User: The target is BkdR, a bacterial regulator of isoleucine and valine catabolism: MHLLEEQGVIDGYVALLNPAAVDLRFTAFVRITLERQDKATVEHFAKEMEKAPEVLECHLMAGSYDYLLRVTVRDLDDYQRFQMETLTKIKGIRNVETEIPLKRIKQTTRLPI
The starting antibody Fv is: VH: EVQLQQSGPVLVKPGASVKISCKASGYRSNVYTIHWVRQSNGKSLEWIGRIFNLIGLTSYKHNFKDKASLTVDKSSSTAYMELHSLTSEDSAVYYCARDKLGYWGQGTTLTVSS VL: QAVVTQESALTTSPGETVTLTCRSSTGAVTTSNYANWVQEKPDHLFTGLIAGTTYRPPGVPARFSGSLIGDKAALTITGAQTEDEAIYFCALSYSGIAVFGGGTKLTVL

Predicted starting complex, target first:
């Protein structure tokens, strides 16, 4: 019996994959502003984000825009495909602001405990 | 509701340079790719190159590498193609297209005549 | 130097299913070639129908579909209509460089 799992201290297990080894070499941070902040629009957007495998993180933000996404794809052409196939067909999006990181200085899941 | 508006027709002499504009409007995203394509006298389409607006990254078909220069003015949402050392063989209708060739400008007729 | 080859002309009738193909000289067409299909109607009216092999943008009639069939990209028109008479161009991408086919003239009689 795994006491830490039963207590909810260990939330699960995942393998850490090398993105280059799986040809996922492009990352974008995407700021989303919705046209409306009603329940139906918010729930629809969230549901579509949960379905999108390219979206590794999606956060509801306090501030000037509504959501921040971290998107991982193969390259720039693949990012354009993702925008076209996933983002453009979601009704209720007012603005999509893409920011491309030039260098990843640090990214970790290790907690400072 | 994406619209691409190109500059008007151009008549120039051989050896000149010309700059064709393509203004994008009606977009919801700050990131897009502008492709440049030409069609000579009702024939097949020739892809010239593309520019990724956010960082200015360009790709050119090899035979257009020294013929065309692609730029973007982010403040006006306008893409430009400058064509150099023009000859009569460069006479064609030039198009800009956006987002995987889904949206096309109206075309710019270029005539190179002595 | 990649060459993209399309049928020069095809004829169909209203209500029939017709398939246009797009072949690459470099080998089998894959999703990494991002096959695009573009319709040219009179007066230089260009419309993107299919992007990235299978994606149909909003506003494009559902009778248009894109796929890979064998070694080729394909555009299928299920239940062709008279207004579908046009020239159809295929474009394939090779490491960020696009190449157009010669276009297929579709006649609907």
């Amino acid at each position: 019996m795994h006491l830490l799992e039963e207590q909810g201290v260990i939330d699960g297990y995942v393998a850490l994959l090398n993105p280059a080894a799986v040809d996922l070499r492009f990352t974008a941070f995407v700021r989303i502003t919705l046209e409306r902040q009603d329940k139906a629009t918010v729930e629809h957007f969230a549901k579509e984000m949960e379905k999108a495998p390219e979206v590794l993180e999606c956060h509801l933000m306090a501030g000037s825009y509504d959501y921040l996404l971290r998107v991982t794809v193969r390259d720039l052409d693949d990012y354009q495909r993702f925008q076209m196939e996933t983002l453009t067909k979601i009704k209720g999006i007012r603005n999509v602001e893409t920011e491309i990181p030039l260098k990843r200085i640090k990214q970790t899941t290790r907690l400072p405990i | 509701e994406v619209q691409l508006q190109q500059s008007g027709p151009v008549l120039v002499k051989p050896g000149a340079s010309v700059k064709i504009s393509c203004k994008a409007s009606g977009y919801r995203s700050n990131v897009y790719t502008i492709h440049w394509v030409r069609q000579s006298n009702g024939k097949s389409l020739e892809w010239i190159g593309r520019i990724f607006n956010l960082i200015g990254l360009t790709s050119y078909k090899h035979n257009f590498k020294d013929k065309a220069s692609l730029t973007v003015d982010k403040s006006s949402s306008t893409a430009y193609m400058e064509l150099h050392s023009l000859t009569s063989e460069d006479s064609a209708v030039y198009y800009c297209a956006r987002d995987k060739l889904g949206y096309w400008g109206q075309g710019t007729t270029l005539t190179v005549s002595s | 130097q990649a060459v993209v080859t399309q049928e020069s002309a095809l004829t169909t009738s209203p209500g029939e299913t017709v398939t246009l193909t797009c072949r690459s000289s470099t080998g089998a067409v894959t999703t990494s070639n991002y096959a695009n299909w573009v319709q040219e109607k009179p007066d230089h009216l260009f419309t993107g129908l299919i992007a990235g092999t299978t994606y149909r943008p909003p506003g494009v009639p559902a009778r248009f579909s894109g796929s890979l069939i064998g070694d080729k990209a394909a555009l299928t028109i299920t239940g062709a209509q008279t207004e579908d008479e046009a020239i159809y161009f295929c474009a394939l991408s090779y490491s960020g460089i696009a190449v157009f086919g010669g276009g297929t003239k579709l006649t609907v009689l």
How does it sit?

Model: It has no reliable pose, so I can't assign contacts. All structures here are models, and every binding effect is a prediction drawn from them. H: and L: mark the heavy and light chains, each numbered sequentially; unprefixed residues are the target's.

User: With that design as the template, what does L:Y55S do?

Model: Replacing this CDR-L2 tyrosine is predicted to be damaging. The mutant also lacks a dependable pose, so contacts offer no explanation.

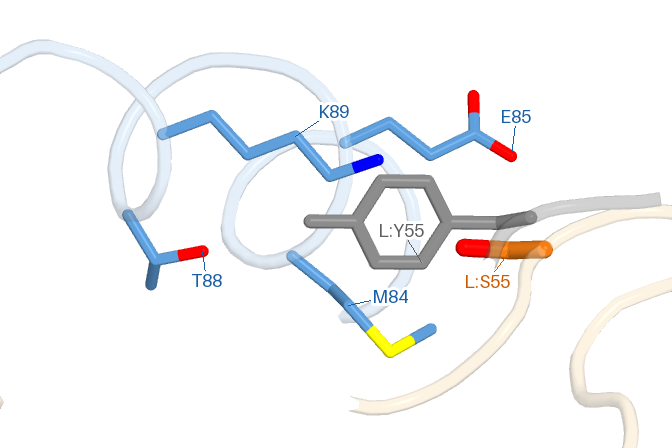
L:Y55S near M84, E85, T88 and K89, with the old side chain gray, the new one orange and target residues blue. Each close-up shows one of several predicted models, with close polar atoms joined by dashes; only those that persist from model to model count as bonds in the text.

User: And H:R28A/H:F52L/L:Y55T?

Model: These mutations, in CDR-H1, CDR-H2 and CDR-L2, together score below the template. The placement remains uncertain.

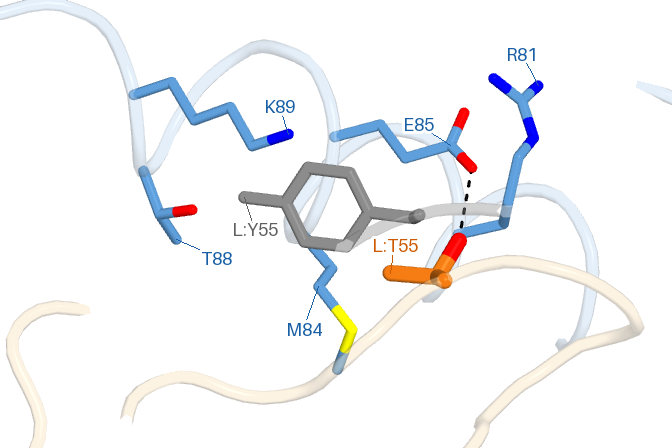
L:Y55T near R81, M84, E85, T88 and K89.

User: What about H:N30Q/H:F52L/L:Y34I/L:S93V?

Model: Predicted binding is weaker. With four loops changed and no settled pose, I can't single out a cause.

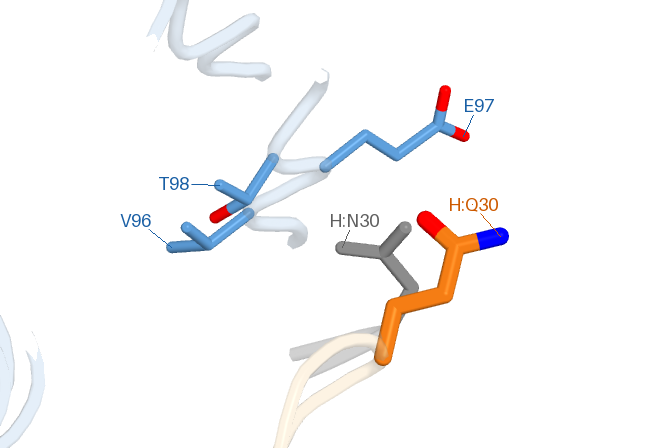
H:N30Q beside V96, E97 and T98.

User: What if L:Y55G removes that side chain entirely?

Model: The predicted effect is negative, again without a trustworthy pose. Serine fares likewise, so a bulkier residue may be useful here.

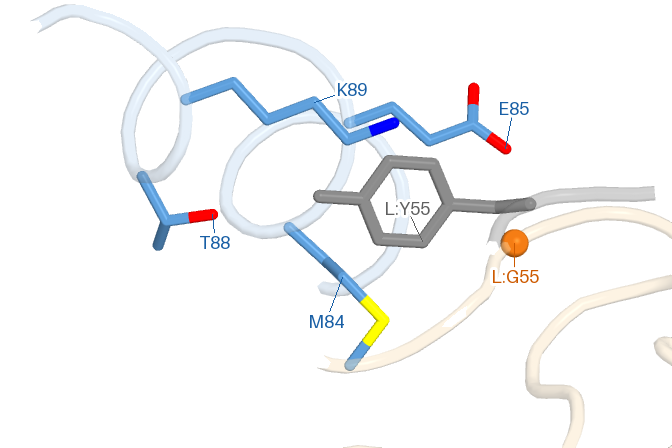
L:Y55G near M84, E85, T88 and K89.

User: H:F52Y?

Model: This adds just a hydroxyl to the CDR-H2 ring. The mutant is expected to be a weaker binder, and its position is too uncertain to say why.

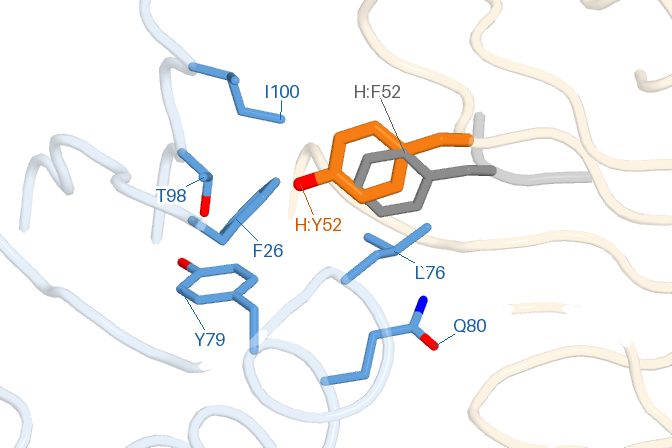
H:F52Y near L76, Y79, Q80, T98 and I100.

User: How about L:G96S, in CDR-L3?

Model: It is predicted to be tolerated, with no real change and still no clear pose. The template stays.

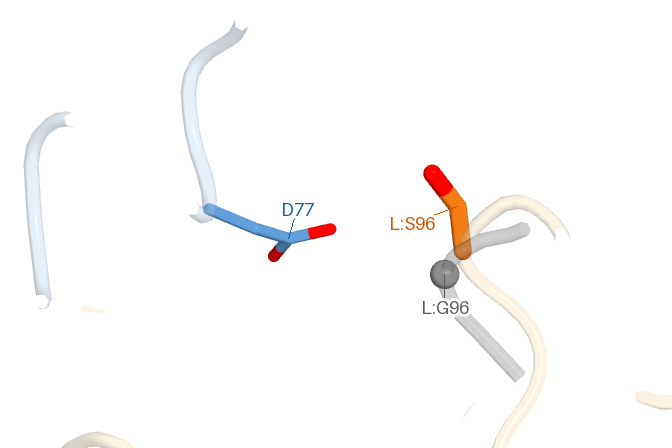
L:G96S near D77.

User: And H:R28I/H:F52I?

Model: Swapping a charge and an aromatic ring for isoleucines scores about level with the template. The pose is unresolved, and neither mutation is kept.

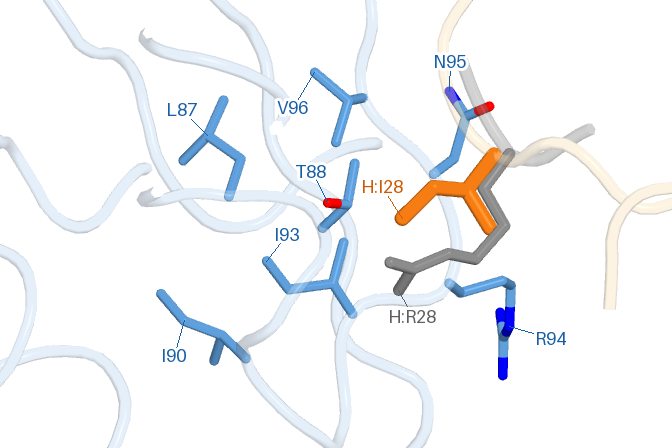
H:R28I near I93, R94, N95 and V96.

User: What does H:V31G do?

Model: This CDR-H1 valine has no assignable contacts. Removing its side chain is predicted to be advantageous, and the mutant becomes the template. A pose now emerges, with H:G31 just brushing Q83. Glycine may help the loop settle against the target, though so faint a contact explains little.

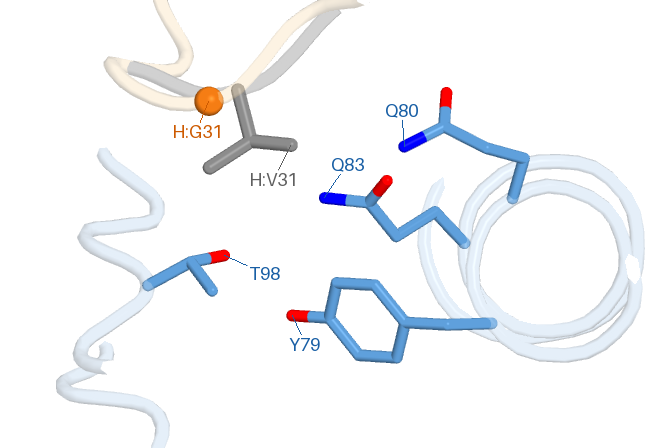
H:V31G near Y79, Q80, Q83 and T98.

User: What if valine returns, in H:G31V/H:K100Q?

Model: Besides that light touch from H:G31, the template has H:K100 in CDR-H3 forming a salt bridge with D77 and resting on M84. The predicted effect is neutral, so the template stands.

H:Q100 keeps M84 but loses the bridge. H:V31 contacts T98 and hydrogen-bonds to Q83 through its backbone, while neighboring contacts rearrange. Gains may offset losses, but neither the glycine nor the bridge seems indispensable.

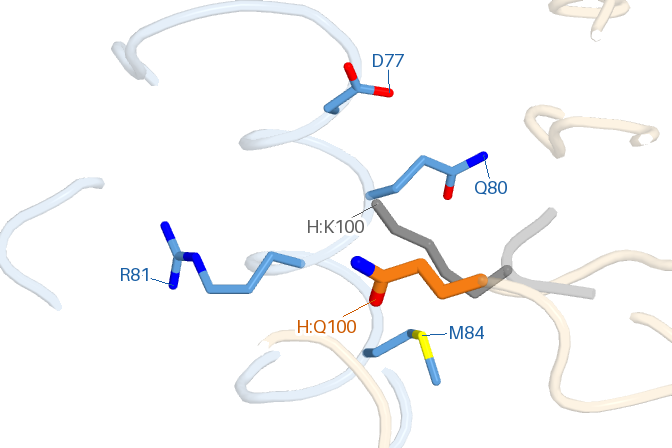
H:K100Q near D77, Q80, R81 and M84.

User: How does H:S29N/H:I55L/H:G56E/L:Y55F fare?

Model: Beforehand, H:S29 grazes Q83 and V96, H:I55 lies against I100, H:G56 has no stable contact, and L:Y55 rests on M84. Predicted binding is stronger, and all four mutations carry forward.

H:N29 hydrogen-bonds to Q83 and presses on V96, and L:F55 reaches K89 as well as M84. H:L55 retains I100, although H:F52 loses it, and H:E56 stays unengaged. The added contacts at H:29 and L:55 plausibly help, but neither is tested alone.

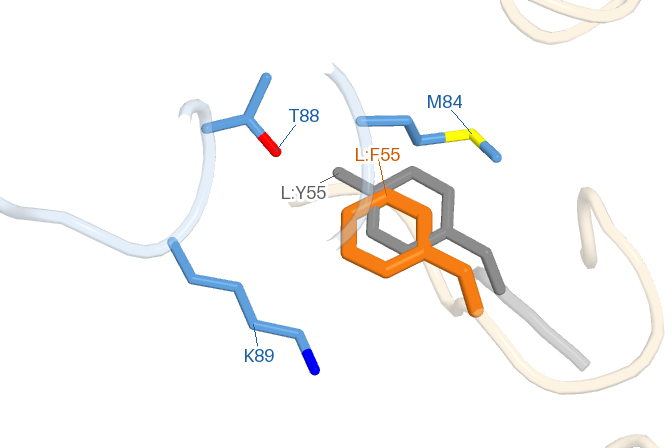
L:Y55F near M84, T88 and K89.

User: And L:F55W/L:S93K?

Model: L:F55 touches M84 and K89, while L:S93 scarcely meets D77. The pair scores below the template.

L:K93 gains a salt bridge with D77, but L:W55 loses K89, and the framework residue L:A51 comes off M84. Tryptophan may be too large to sit well on this helix, or lysine may fit poorly despite its bridge.

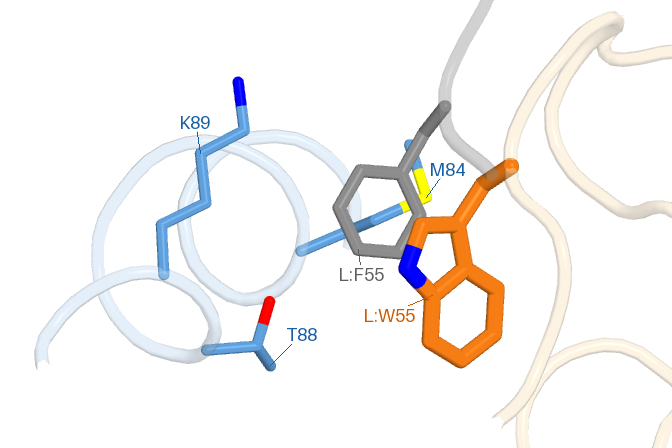
L:F55W near M84, T88 and K89.

User: What about H:N29R/H:K100F/H:G102A?

Model: H:N29 bonds to Q83 and contacts V96. H:K100 bridges to D77 and lies along Q80 and M84, and H:G102 makes no lasting contact. The mutant is expected to be a stronger binder and takes over as the template.

H:F100 gives up the bridge but spreads across D77, Q80, R81 and M84. H:R29 leans on Q83 and V96 without the hydrogen bond, and H:A102 skims M84. Elsewhere, H:D99 meets M84, H:F52 regains I100, and the H:G31 backbone bonds to Q83. Even charged side chains have nonpolar stems that a ring can cover, so broader packing may outweigh the lost bridge, though the three mutations share the credit.

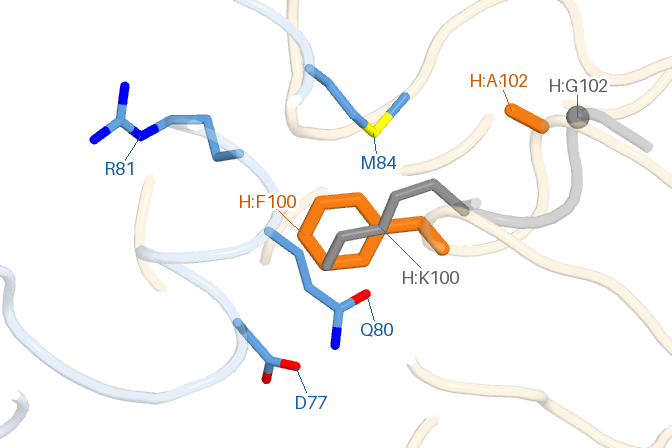
H:K100F/H:G102A near D77, Q80, R81 and M84.

User: What does H:R29S do by itself?

Model: The arginine lies against Q83 and V96. Serine is predicted to be tolerated, with little change, and the template keeps arginine.

H:S29 trades that packing for a hydrogen bond to Q83. L:Y34 picks up R81, while H:D99 leaves M84. A long, positive side chain is apparently unnecessary here, which suggests that the previous gain owes more to the CDR-H3 mutations.

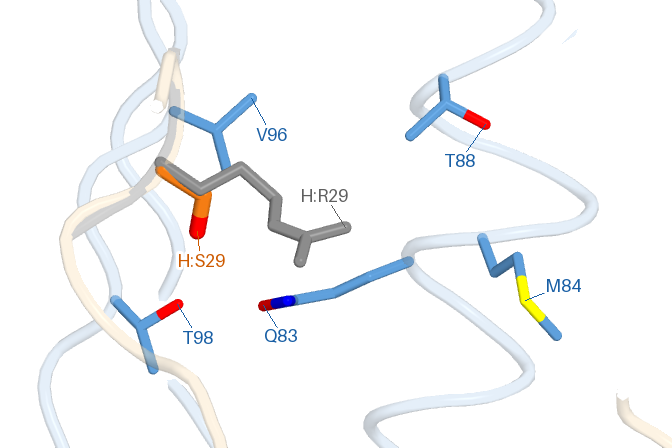
H:R29S near Q83, M84, V96 and T98.

User: And H:T33F/L:F55I?

Model: H:T33 only just reaches L76 and Q80, and L:F55 now covers M84, E85 and K89. The predicted effect is positive, so both mutations enter the template.

H:F33 settles on L76, and its backbone bonds to Q80. L:I55 exchanges K89 for R81, keeping M84 and E85. The CDR-H1 hydrogen bonds also shift: H:R29 gains one to Q83 and H:N30 gains them to Q83 and T98, while those from H:R28 to I93 and H:G31 to Q83 disappear. Covering hydrophobic L76 and fitting the helix more snugly could both contribute.

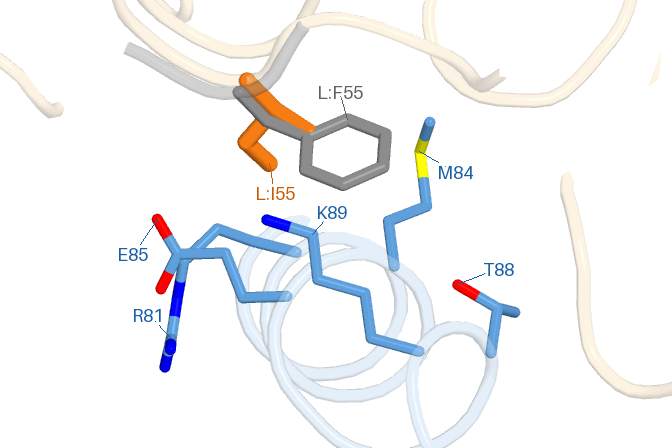
L:F55I near R81, M84, E85 and K89.

User: What about H:R29K/L:I55F?

Model: H:R29 bonds to Q83 and packs against it and V96, while L:I55 sits on R81, M84 and E85. The combination is predicted to be damaging.

H:K29 retains only V96, and L:F55 swaps R81 back for K89. New contacts from H:Y27 to I93 and H:N30 to T98 evidently don't compensate. Losing Q83, which both arginine and serine engage, may matter, as may losing R81; the two effects can't be separated.

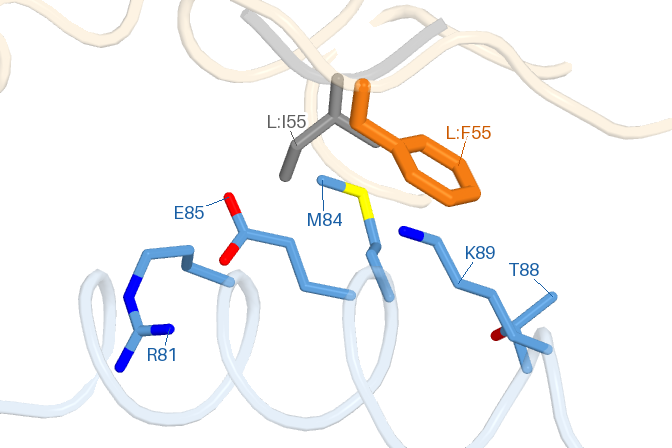
L:I55F near R81, M84, E85 and K89.

User: Which design is best overall?

Model: The one carrying H:S29R/H:V31G/H:T33F/H:I55L/H:G56E/H:K100F/H:G102A/L:Y55I. Its predicted binding is far stronger than the starting design's, although the modeled interface is only moderately certain.

Its sequence is: VH: EVQLQQSGPVLVKPGASVKISCKASGYRRNGYFIHWVRQSNGKSLEWIGRIFNLLELTSYKHNFKDKASLTVDKSSSTAYMELHSLTSEDSAVYYCARDFLAYWGQGTTLTVSS VL: QAVVTQESALTTSPGETVTLTCRSSTGAVTTSNYANWVQEKPDHLFTGLIAGTTIRPPGVPARFSGSLIGDKAALTITGAQTEDEAIYFCALSYSGIAVFGGGTKLTVL

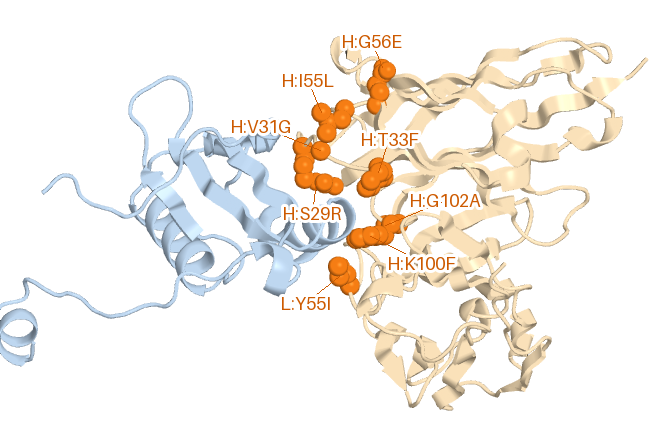
The final complex, with the target pale blue, the binder pale orange and side chains that differ from the start as orange spheres.

User: So what does this target want from a binder?

Model: The predictions favor nonpolar coverage of its helical face: an aromatic ring at H:100 across D77, Q80, R81 and M84, another at H:33 on L76, and a medium-sized hydrophobic residue at L:55 beside M84. H:F52, H:L54 and H:L55 extend that coverage to I100. Most of the mutations behind this arrive in groups, so their individual worth is uncertain.

Polar contacts complete the interface. H:R28 and H:N30 pair their backbones with the strand at V96, H:N30 bonds to T98, and H:29 suits a residue that can bond to Q83, such as arginine or serine. Glycine at H:31 is favored, though not essential. H:R50 forms a salt bridge with D77, while L:S32 and L:Y34 bond to R74.

The predictions argue against serine or glycine at L:55 and tyrosine at H:52, at least in the starting design, and against the pairs L:F55W/L:S93K and H:R29K/L:I55F. They give no reason to pursue an extra salt bridge to D77 at the expense of packing around M84.